# Fitting a nanobody to a Nudix hydrolase domain

How can a binder grip a surface where positive charges lie among aromatic rings? Arginine and lysine invite acidic partners, but charged groups are costly to strip of water, while rings and exposed backbone each need partners of their own. This site, on a Nudix hydrolase domain-containing protein from the Bacteroidota/Chlorobiota group, posed that problem to a nanobody. All structures and binding effects here were computed rather than measured, and could be mistaken.

Target sequence: MLSNDSIQHGYPRQTIHAAGGVVTYGQGSKQRLLIMFRRGVWDLPKGKVDPGETWAEAAIREVVEETGIAPPVICESIGLTQHQYHLDGQAIDKTTHWYWMEASLEELGQPQTEEGITELQWVSLREAHSLVGFDNLRLVLDAFGQKKWGDELITP

Starting nanobody: QVQLQESGGGLVQPGGSLRLSCAASGLTISDRISSWYRQAPGKERELVATTGDGLPPPQYADSVKGRFTISRDNAKNTVSLQMNSLKPEDTAVYYCNLRFLYDDGAPDYWGQGTQVTVSS

A model of the two together, with the target as the first chain:
């Protein structure tokens, strides 16, 4: 449908939903979080929600696809983040639904190299906070660390 | 319509320096992650350096740390790679890459590449 792609000035804003999470193993001071190195940036696993999925189902699927670990178990909803960007002149509103999930093992995993994920690391919360490349991810980690559970927008 | 144009490649002696530049048109680099990749003959393309607009901070492949510096000029819509203390193993085609941080369906953009040859 090429005609729809050519009407950029009047094209409505689009909303994209993604889901992902803070994947943990261990307890207390021994707790580790899974982060991934994707095309030069430390990131949390997340991706676009497929038709027919719940947010939680998408979060689990994206963790498994991107990292190759066994499916983690949902513990709590952390909340959501929103940001806006432009693609080919069109405004995109992206809402990401974040979950705390527990892994059964501290696995090395199998990074999804086809998507540019080249390294996986289990790190402390403090390390994750310092390593992730974006302010919105730091907000997610802050909400997780402060145990601010919910389905609302994550704010500073 | 999006174009990435690399420049600054060429032939240089070991120990020399080159500065690569990538000029973007058709999009604004400030909301993108900028990277340089390289591909030597018979090898896979590898990440050399990456940076955001302050965040993420610059990251480098181990083989180039301390010798290469990635930088951005948002006003000129360019990303650059300063390459110092060049070695024969740095010989490769160097590619500029721009991507969204959140690339659920968003395309990467690649330049056509610029040849860097370090000849002893």
């Amino acid at each position: 449908m090429l005609s729809n792609d050519s009407i950029q000035h009047g094209y409505p804003r689009q909303t994209i939903h993604a889901a992902g999470g803070v994947v943990t193993y261990g307890q207390g001071s021994k707790q580790r979080l899974l982060i991934m190195f994707r095309r030069g940036v430390w990131d949390l696993p997340k991706g676009k929600v497929d038709p027919g999925e719940t947010w939680a189902e998408a979060a689990i699927r994206e963790v498994v696809e991107e990292t190759g670990i066994a499916p983690p178990v949902i513990c709590e909803s952390i909340g959501l983040t929103q940001h806006q960007y432009h693609l080919d002149g069109q405004a995109i509103d992206k809402t990401t639904h974040w979950y705390w999930m527990e892994a059964s093992l501290e696995e090395l995993g199998q990074p999804q190299t086809e998507e540019g994920i080249t390294e996986l690391q289990w790190v402390s919360l403090r390390e994750a906070h310092s390593l992730v490349g974006f302010d919105n991810l730091r907000l997610v980690l802050d909400a997780f660390g402060q145990k601010k559970w919910g389905d609302e927008l994550i704010t500073p | 319509q999006v174009q990435l144009q690399e420049s600054g490649g060429g032939l240089v002696q070991p120990g020399g320096s080159l500065r690569l530049s990538c000029a973007a048109s058709g999009l604004t680099i400030s909301d993108r992650i900028s990277s340089w990749y390289r591909q030597a003959p018979g090898k896979e393309r590898e990440l050399v350096a990456t940076t955001g607009d302050g965040l993420p901070p610059p990251q480098y492949a181990d083989s180039v740390k301390g010798r290469f510096t990635i930088s951005r000029d948002n006003a000129k819509n360019t990303v650059s790679l300063q390459m110092n203390s060049l070695k024969p193993e740095d010989t490769a085609v160097y590619y500029c890459n721009l991507r969204f941080l959140y690339d659920d369906g968003a395309p990467d953009y690649w330049g056509q590449g610029t040849q860097v040859t370090v000849s002893s």

Numbering runs sequentially along each chain, without an antibody scheme, and every mutation was in the binder. At the start, the binder's CDR3 loop faced the target's R38, R39, K48 and K94, while CDR1 and CDR2 lay against the region around the target's V41, G133 and F134.

## Round 1: D108W

The binder's D108, in CDR3, formed a salt bridge with the target's R39. For binding to the target, D108W was predicted to be harmful. The variant could not be placed reliably, perhaps because the bulky indole did not fit there, and it was dropped.

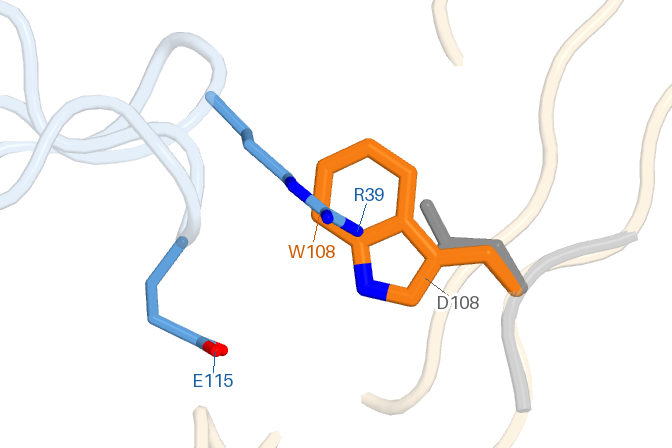
D108W near the target's R39 and E115, with the old side chain gray, the new one orange and target residues blue. Each close-up shows one of several predicted models, with close polar atoms joined by dashes; the text counts only contacts that most of the models share.

## Round 2: D104Y

Also in CDR3, D104 lay against the target's K48 and paired with its K94. The D104Y variant was computed to perform worse than the best design so far. No dependable pose emerged. Trading a small acid for a large neutral ring probably suited these lysines poorly, and the aspartate stayed.

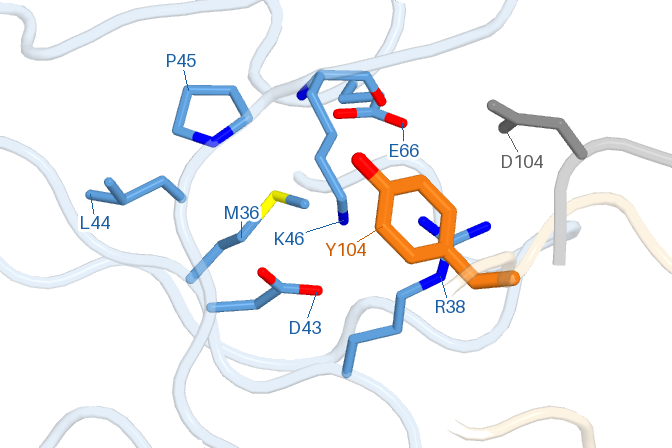
D104Y with target residues including R38, D43 and K46.

## Round 3: P56I

In CDR2, P56 rested on the target's G133. The P56I mutation left predicted affinity about the same. Isoleucine kept that contact, and the binder's D103 gained a salt bridge with the target's K94. A compact hydrocarbon side chain apparently could stand in for proline, but the mutation was not kept.

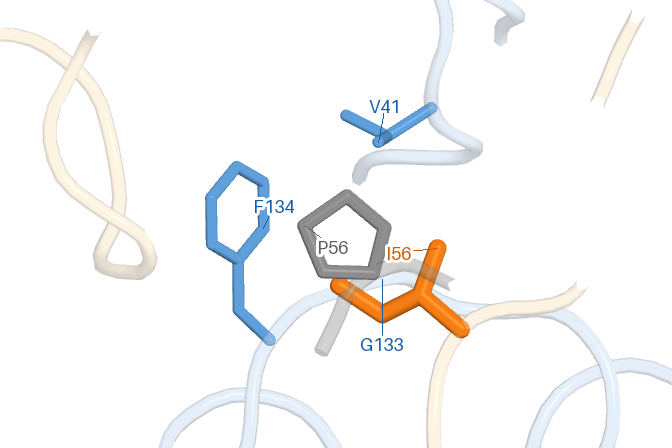
P56I beside the target's V41, G133 and F134.

## Round 4: D31Y/F100L/L101F/D103G

The binder's D31, in CDR1, had no consistent partner. In CDR3, F100 grazed the target's H86 and L87, L101 lay on its F134, and D103 paired with its R38. Seemingly, this variant's modelled affinity was far lower than that of the best design so far. Its pose was uncertain, and it was discarded. Removing an acid and loosening the loop with glycine may have hurt, but no single mutation could be blamed.

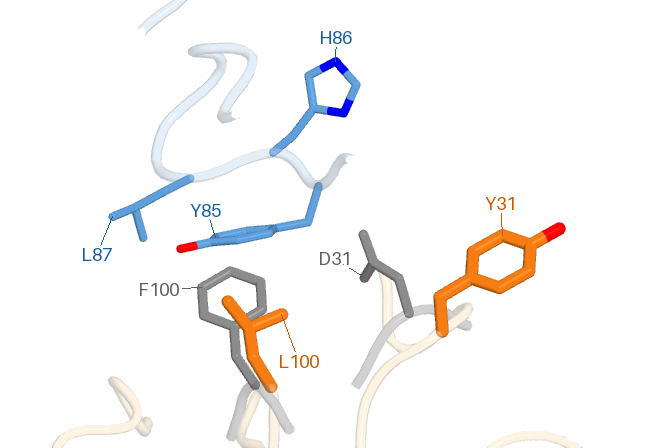
F100L and D31Y, shown with the target's Y85, H86 and L87.

## Round 5: L55F/F100W/Y102F/D104Y

The binder's L55 touched the target's R138, F100 brushed H86 and L87, Y102 met H83, and D104 engaged K48 and K94. Carrying these mutations, the nanobody was expected to be a far weaker binder. It had no reliable placement and was set aside. D104Y had already been unfavorable alone, and the other substitutions could not be judged separately.

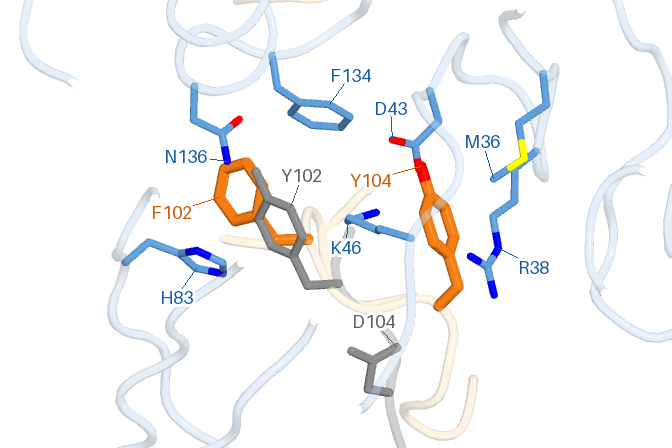
D104Y and Y102F with target residues including R38, K46, H83 and F134.

## Round 6: P56R

The proline resting on the target's G133 became arginine. For binding, P56R was predicted to be harmful. With no trustworthy pose, the cause was unclear, though a long side chain may have been hard to accommodate against the target's backbone. Proline remained.

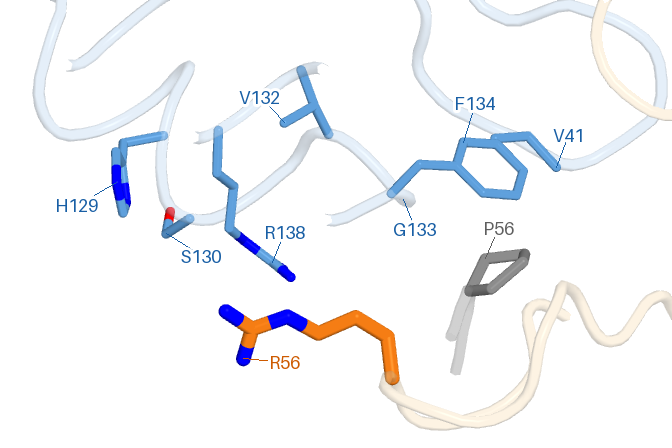
P56R near the target's G133, F134 and R138.

## Round 7: D108F

The aspartate paired with the target's R39 now became phenylalanine. The D108F variant was computed to perform on par with the best design so far. The ring packed against R39, as aromatic faces often do with arginine. The binder's Y102 gained a backbone hydrogen bond to the target's N136, and D103 gained contact with H83 and K94. The salt bridge thus seemed replaceable, although tryptophan had not served. The starting design remained in place.

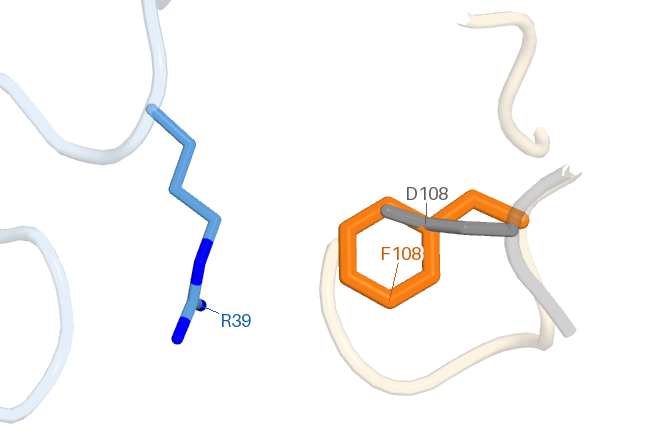
D108F beside the target's R39.

## Round 8: P56N/R99Q/L101E/D108W

The binder's P56 touched the target's G133, L101 its F134 and D108 its R39. R99, in CDR3, lay along the target's R39 and hydrogen-bonded to the R38 backbone, despite their like charges. The combination severely compromised predicted affinity. No convincing complex was obtained, and the variant was dropped. It included the unfavorable D108W, but each mutation's share was unknown.

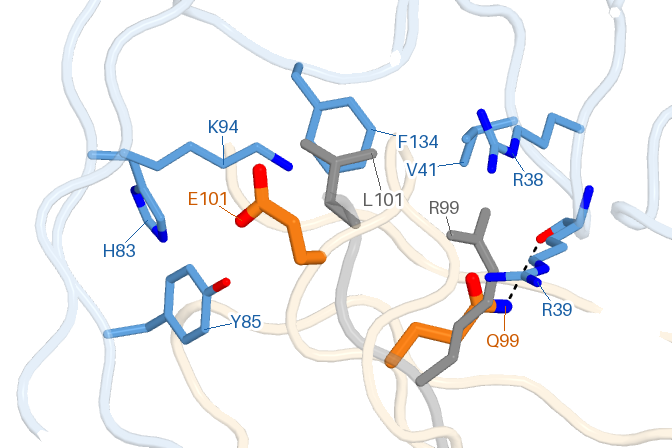
R99Q and L101E with target residues including R38, R39 and F134.

## Round 9: L101S

The binder's L101 made a hydrophobic contact with the target's F134. Seemingly, the L101S variant's modelled affinity was higher than that of the best design so far. Serine scarcely reached F134, but the binder's D103 now packed against the target's H83 and Y85 and hydrogen-bonded to Y85. The smaller side chain may have let CDR3 settle differently, giving up a local contact for others along the loop. L101S was carried forward.

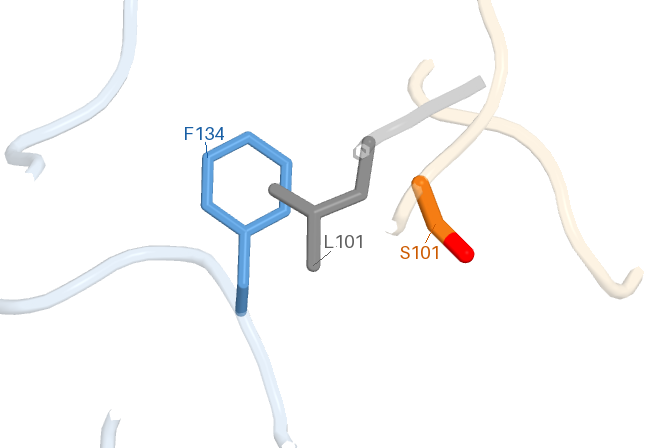
L101S beside the target's F134.

## Round 10: R99Y

In the L101S design, the binder's R99 lay along the target's R39 and hydrogen-bonded to its backbone. Carrying R99Y, the nanobody was predicted to be a weaker binder. Tyrosine packed on the target's R38 and R39 but lacked the hydrogen bond, and the pose shifted. The binder's D53 gained contacts with the target's G133 and F134, and S101 with K46, while D103 left H83 and K94. Arginine's backbone bonding probably outweighed its charge repulsion, and it was retained.

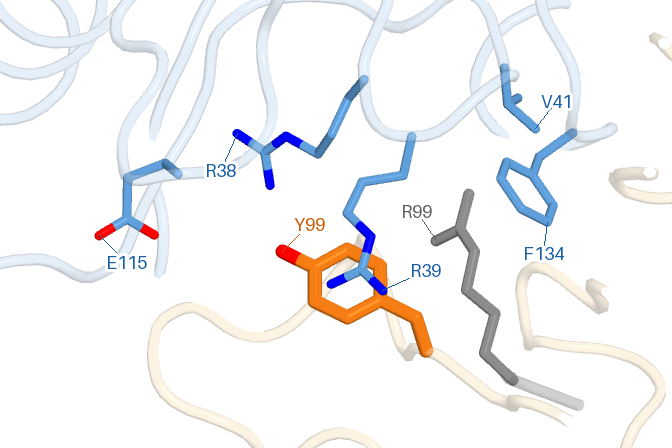
R99Y among the target's R38, R39, V41 and F134.

## Round 11: P56L

The binder's P56, still against the target's G133, became leucine. For binding, P56L was predicted to be very harmful. The variant lacked a reliable pose and was discarded. Its isomer isoleucine had been tolerated, so shape may have mattered more than hydrophobicity, although that earlier comparison preceded L101S.

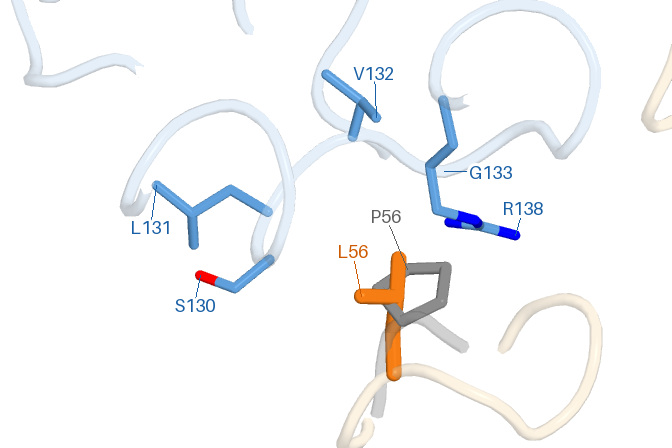
P56L near the target's S130, G133 and R138.

## Round 12: D53E/L55I/F100H/G105S

The binder's D53 and G105 had no steady partners. L55 made a backbone hydrogen bond to the target's R138, and F100 lay against H83 and Y85. This variant was computed to perform better than the best design so far.

In a shifted pose, the binder's I55 packed on the target's V41, G133 and F134. H100 kept contact with Y85 and hydrogen-bonded to the H86 backbone, S105 hydrogen-bonded to K48, and E53 remained unengaged. The framework's Y37 and L47 gained contacts around the target's F37 and G40, while the binder's T50, Y102 and D103 each lost some packing. Added hydrogen bonds and hydrophobic burial plausibly helped, though no mutation could be credited alone. All were carried forward.

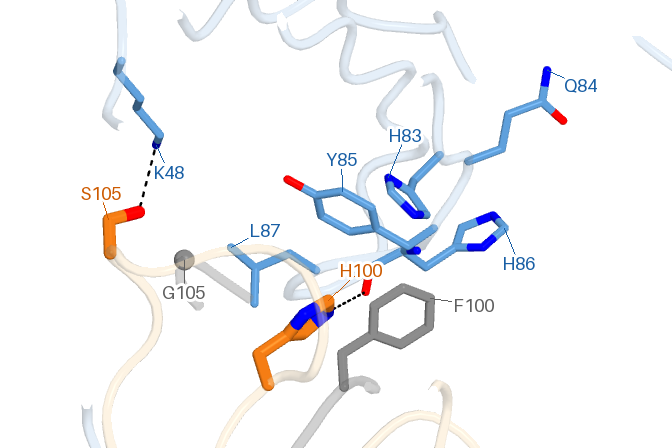
F100H and G105S with target residues including K48, Y85 and H86.

## Round 13: R99Y

The binder's R99 now hydrogen-bonded to the backbone of both R38 and R39 on the target. Here R99Y severely compromised predicted affinity. Tyrosine kept only the packing on R39. Although the binder's S101 gained contact with the target's F134, its Y37, H100 and D104 lost hydrogen bonds to G40, H86 and R39, respectively. Arginine, which was kept, appeared to anchor a wider network.

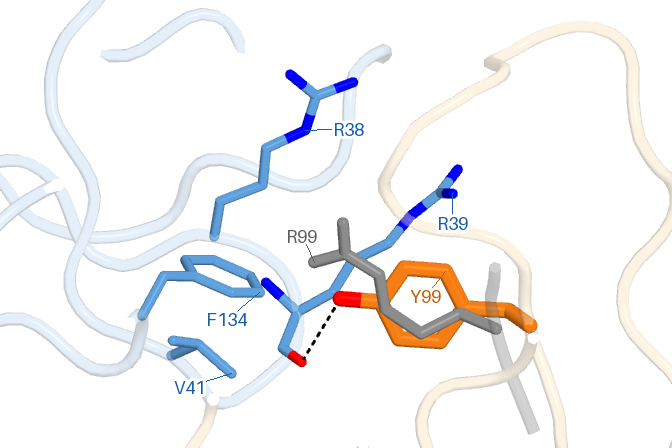
R99Y with the target's R38, R39, V41 and F134.

## Round 14: G54N

In CDR2, G54 shared a backbone-to-backbone hydrogen bond with the target's D135. Seemingly, the G54N variant's modelled affinity was higher than that of the best design so far. Asparagine preserved that bond and added packing on the target's F134, though the binder's T50 lost a hydrogen bond to G40. Asparagine tolerates many of glycine's unusual backbone angles, so it may have added surface without distorting the loop. G54N was carried forward.

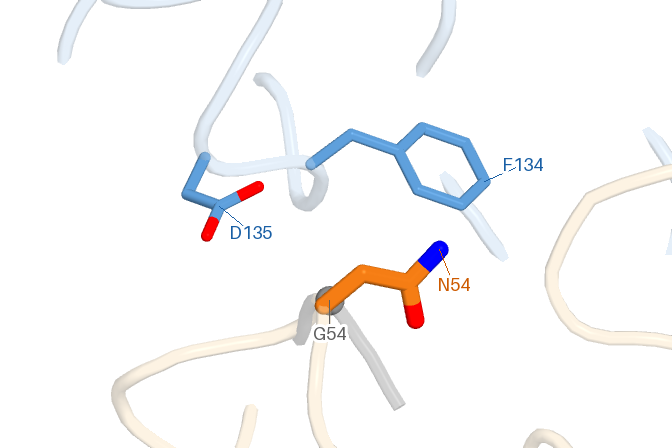
G54N beside the target's F134 and D135.

## Round 15: T50L/N54D/H100F/P107I

The binder's T50 grazed the target's G40 and V41, and P107 brushed R39. N54 engaged the target's F134 and D135, and H100 its Y85 and H86. Carrying these mutations, the nanobody was expected to be a far weaker binder. Its pose was unresolved, and it was dropped. An acid beside the target's D135 and the loss of histidine's hydrogen bonding were both plausible, unproven causes.

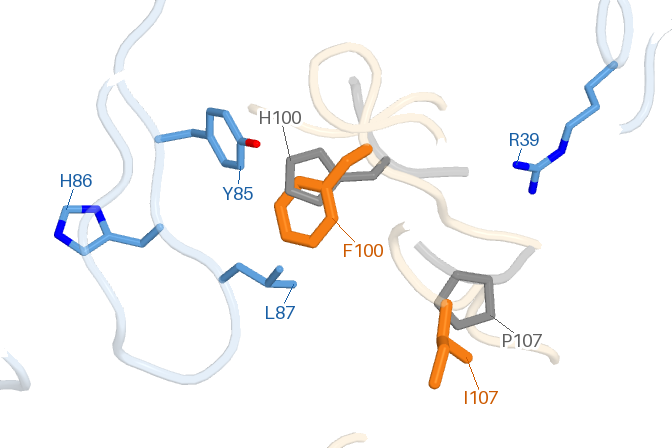
H100F and P107I with the target's R39, Y85, H86 and L87.

## What this target wants

The best design overall, D53E/G54N/L55I/F100H/L101S/G105S, came from round 14. It was predicted to bind far better than the start, with moderate confidence in its interface.

Final nanobody: QVQLQESGGGLVQPGGSLRLSCAASGLTISDRISSWYRQAPGKERELVATTGENIPPPQYADSVKGRFTISRDNAKNTVSLQMNSLKPEDTAVYYCNLRHSYDDSAPDYWGQGTQVTVSS

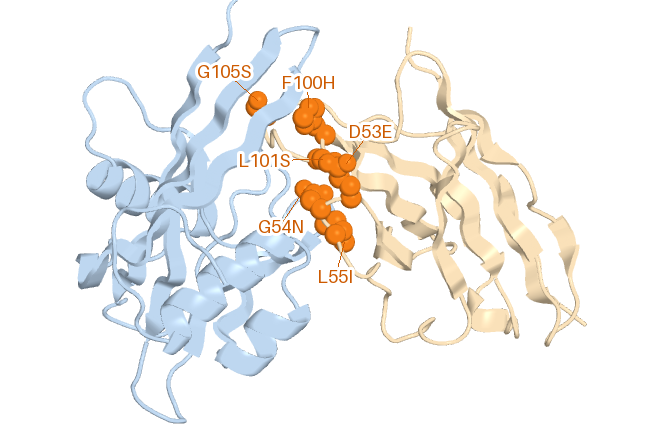
The final complex, with the target pale blue, the binder pale orange and side chains that differ from the start as orange spheres.

The predictions favored a largely polar CDR3. The binder's R99 gripped the backbone of the target's R38 and R39, while acids met the basic residues: D103 with K48, D104 with R38 and K46, and D108 with R39, where phenylalanine was also tolerated. A small serine suited binder position 101. The binder's H100 and Y102 lay against the target's Y85, and S105 hydrogen-bonded to K48.

Around the target's F134, the models favored compact packing from the binder's I33, N54 and I55, with proline retained at 56. The framework's Y37 and L47 supported this at the target's F37 and G40.

They disfavored tyrosine at binder positions 99 and 104, tryptophan at 108, and arginine or leucine at 56. On this surface, preserving hydrogen bonds and loop fit appeared more useful than adding hydrophobic bulk.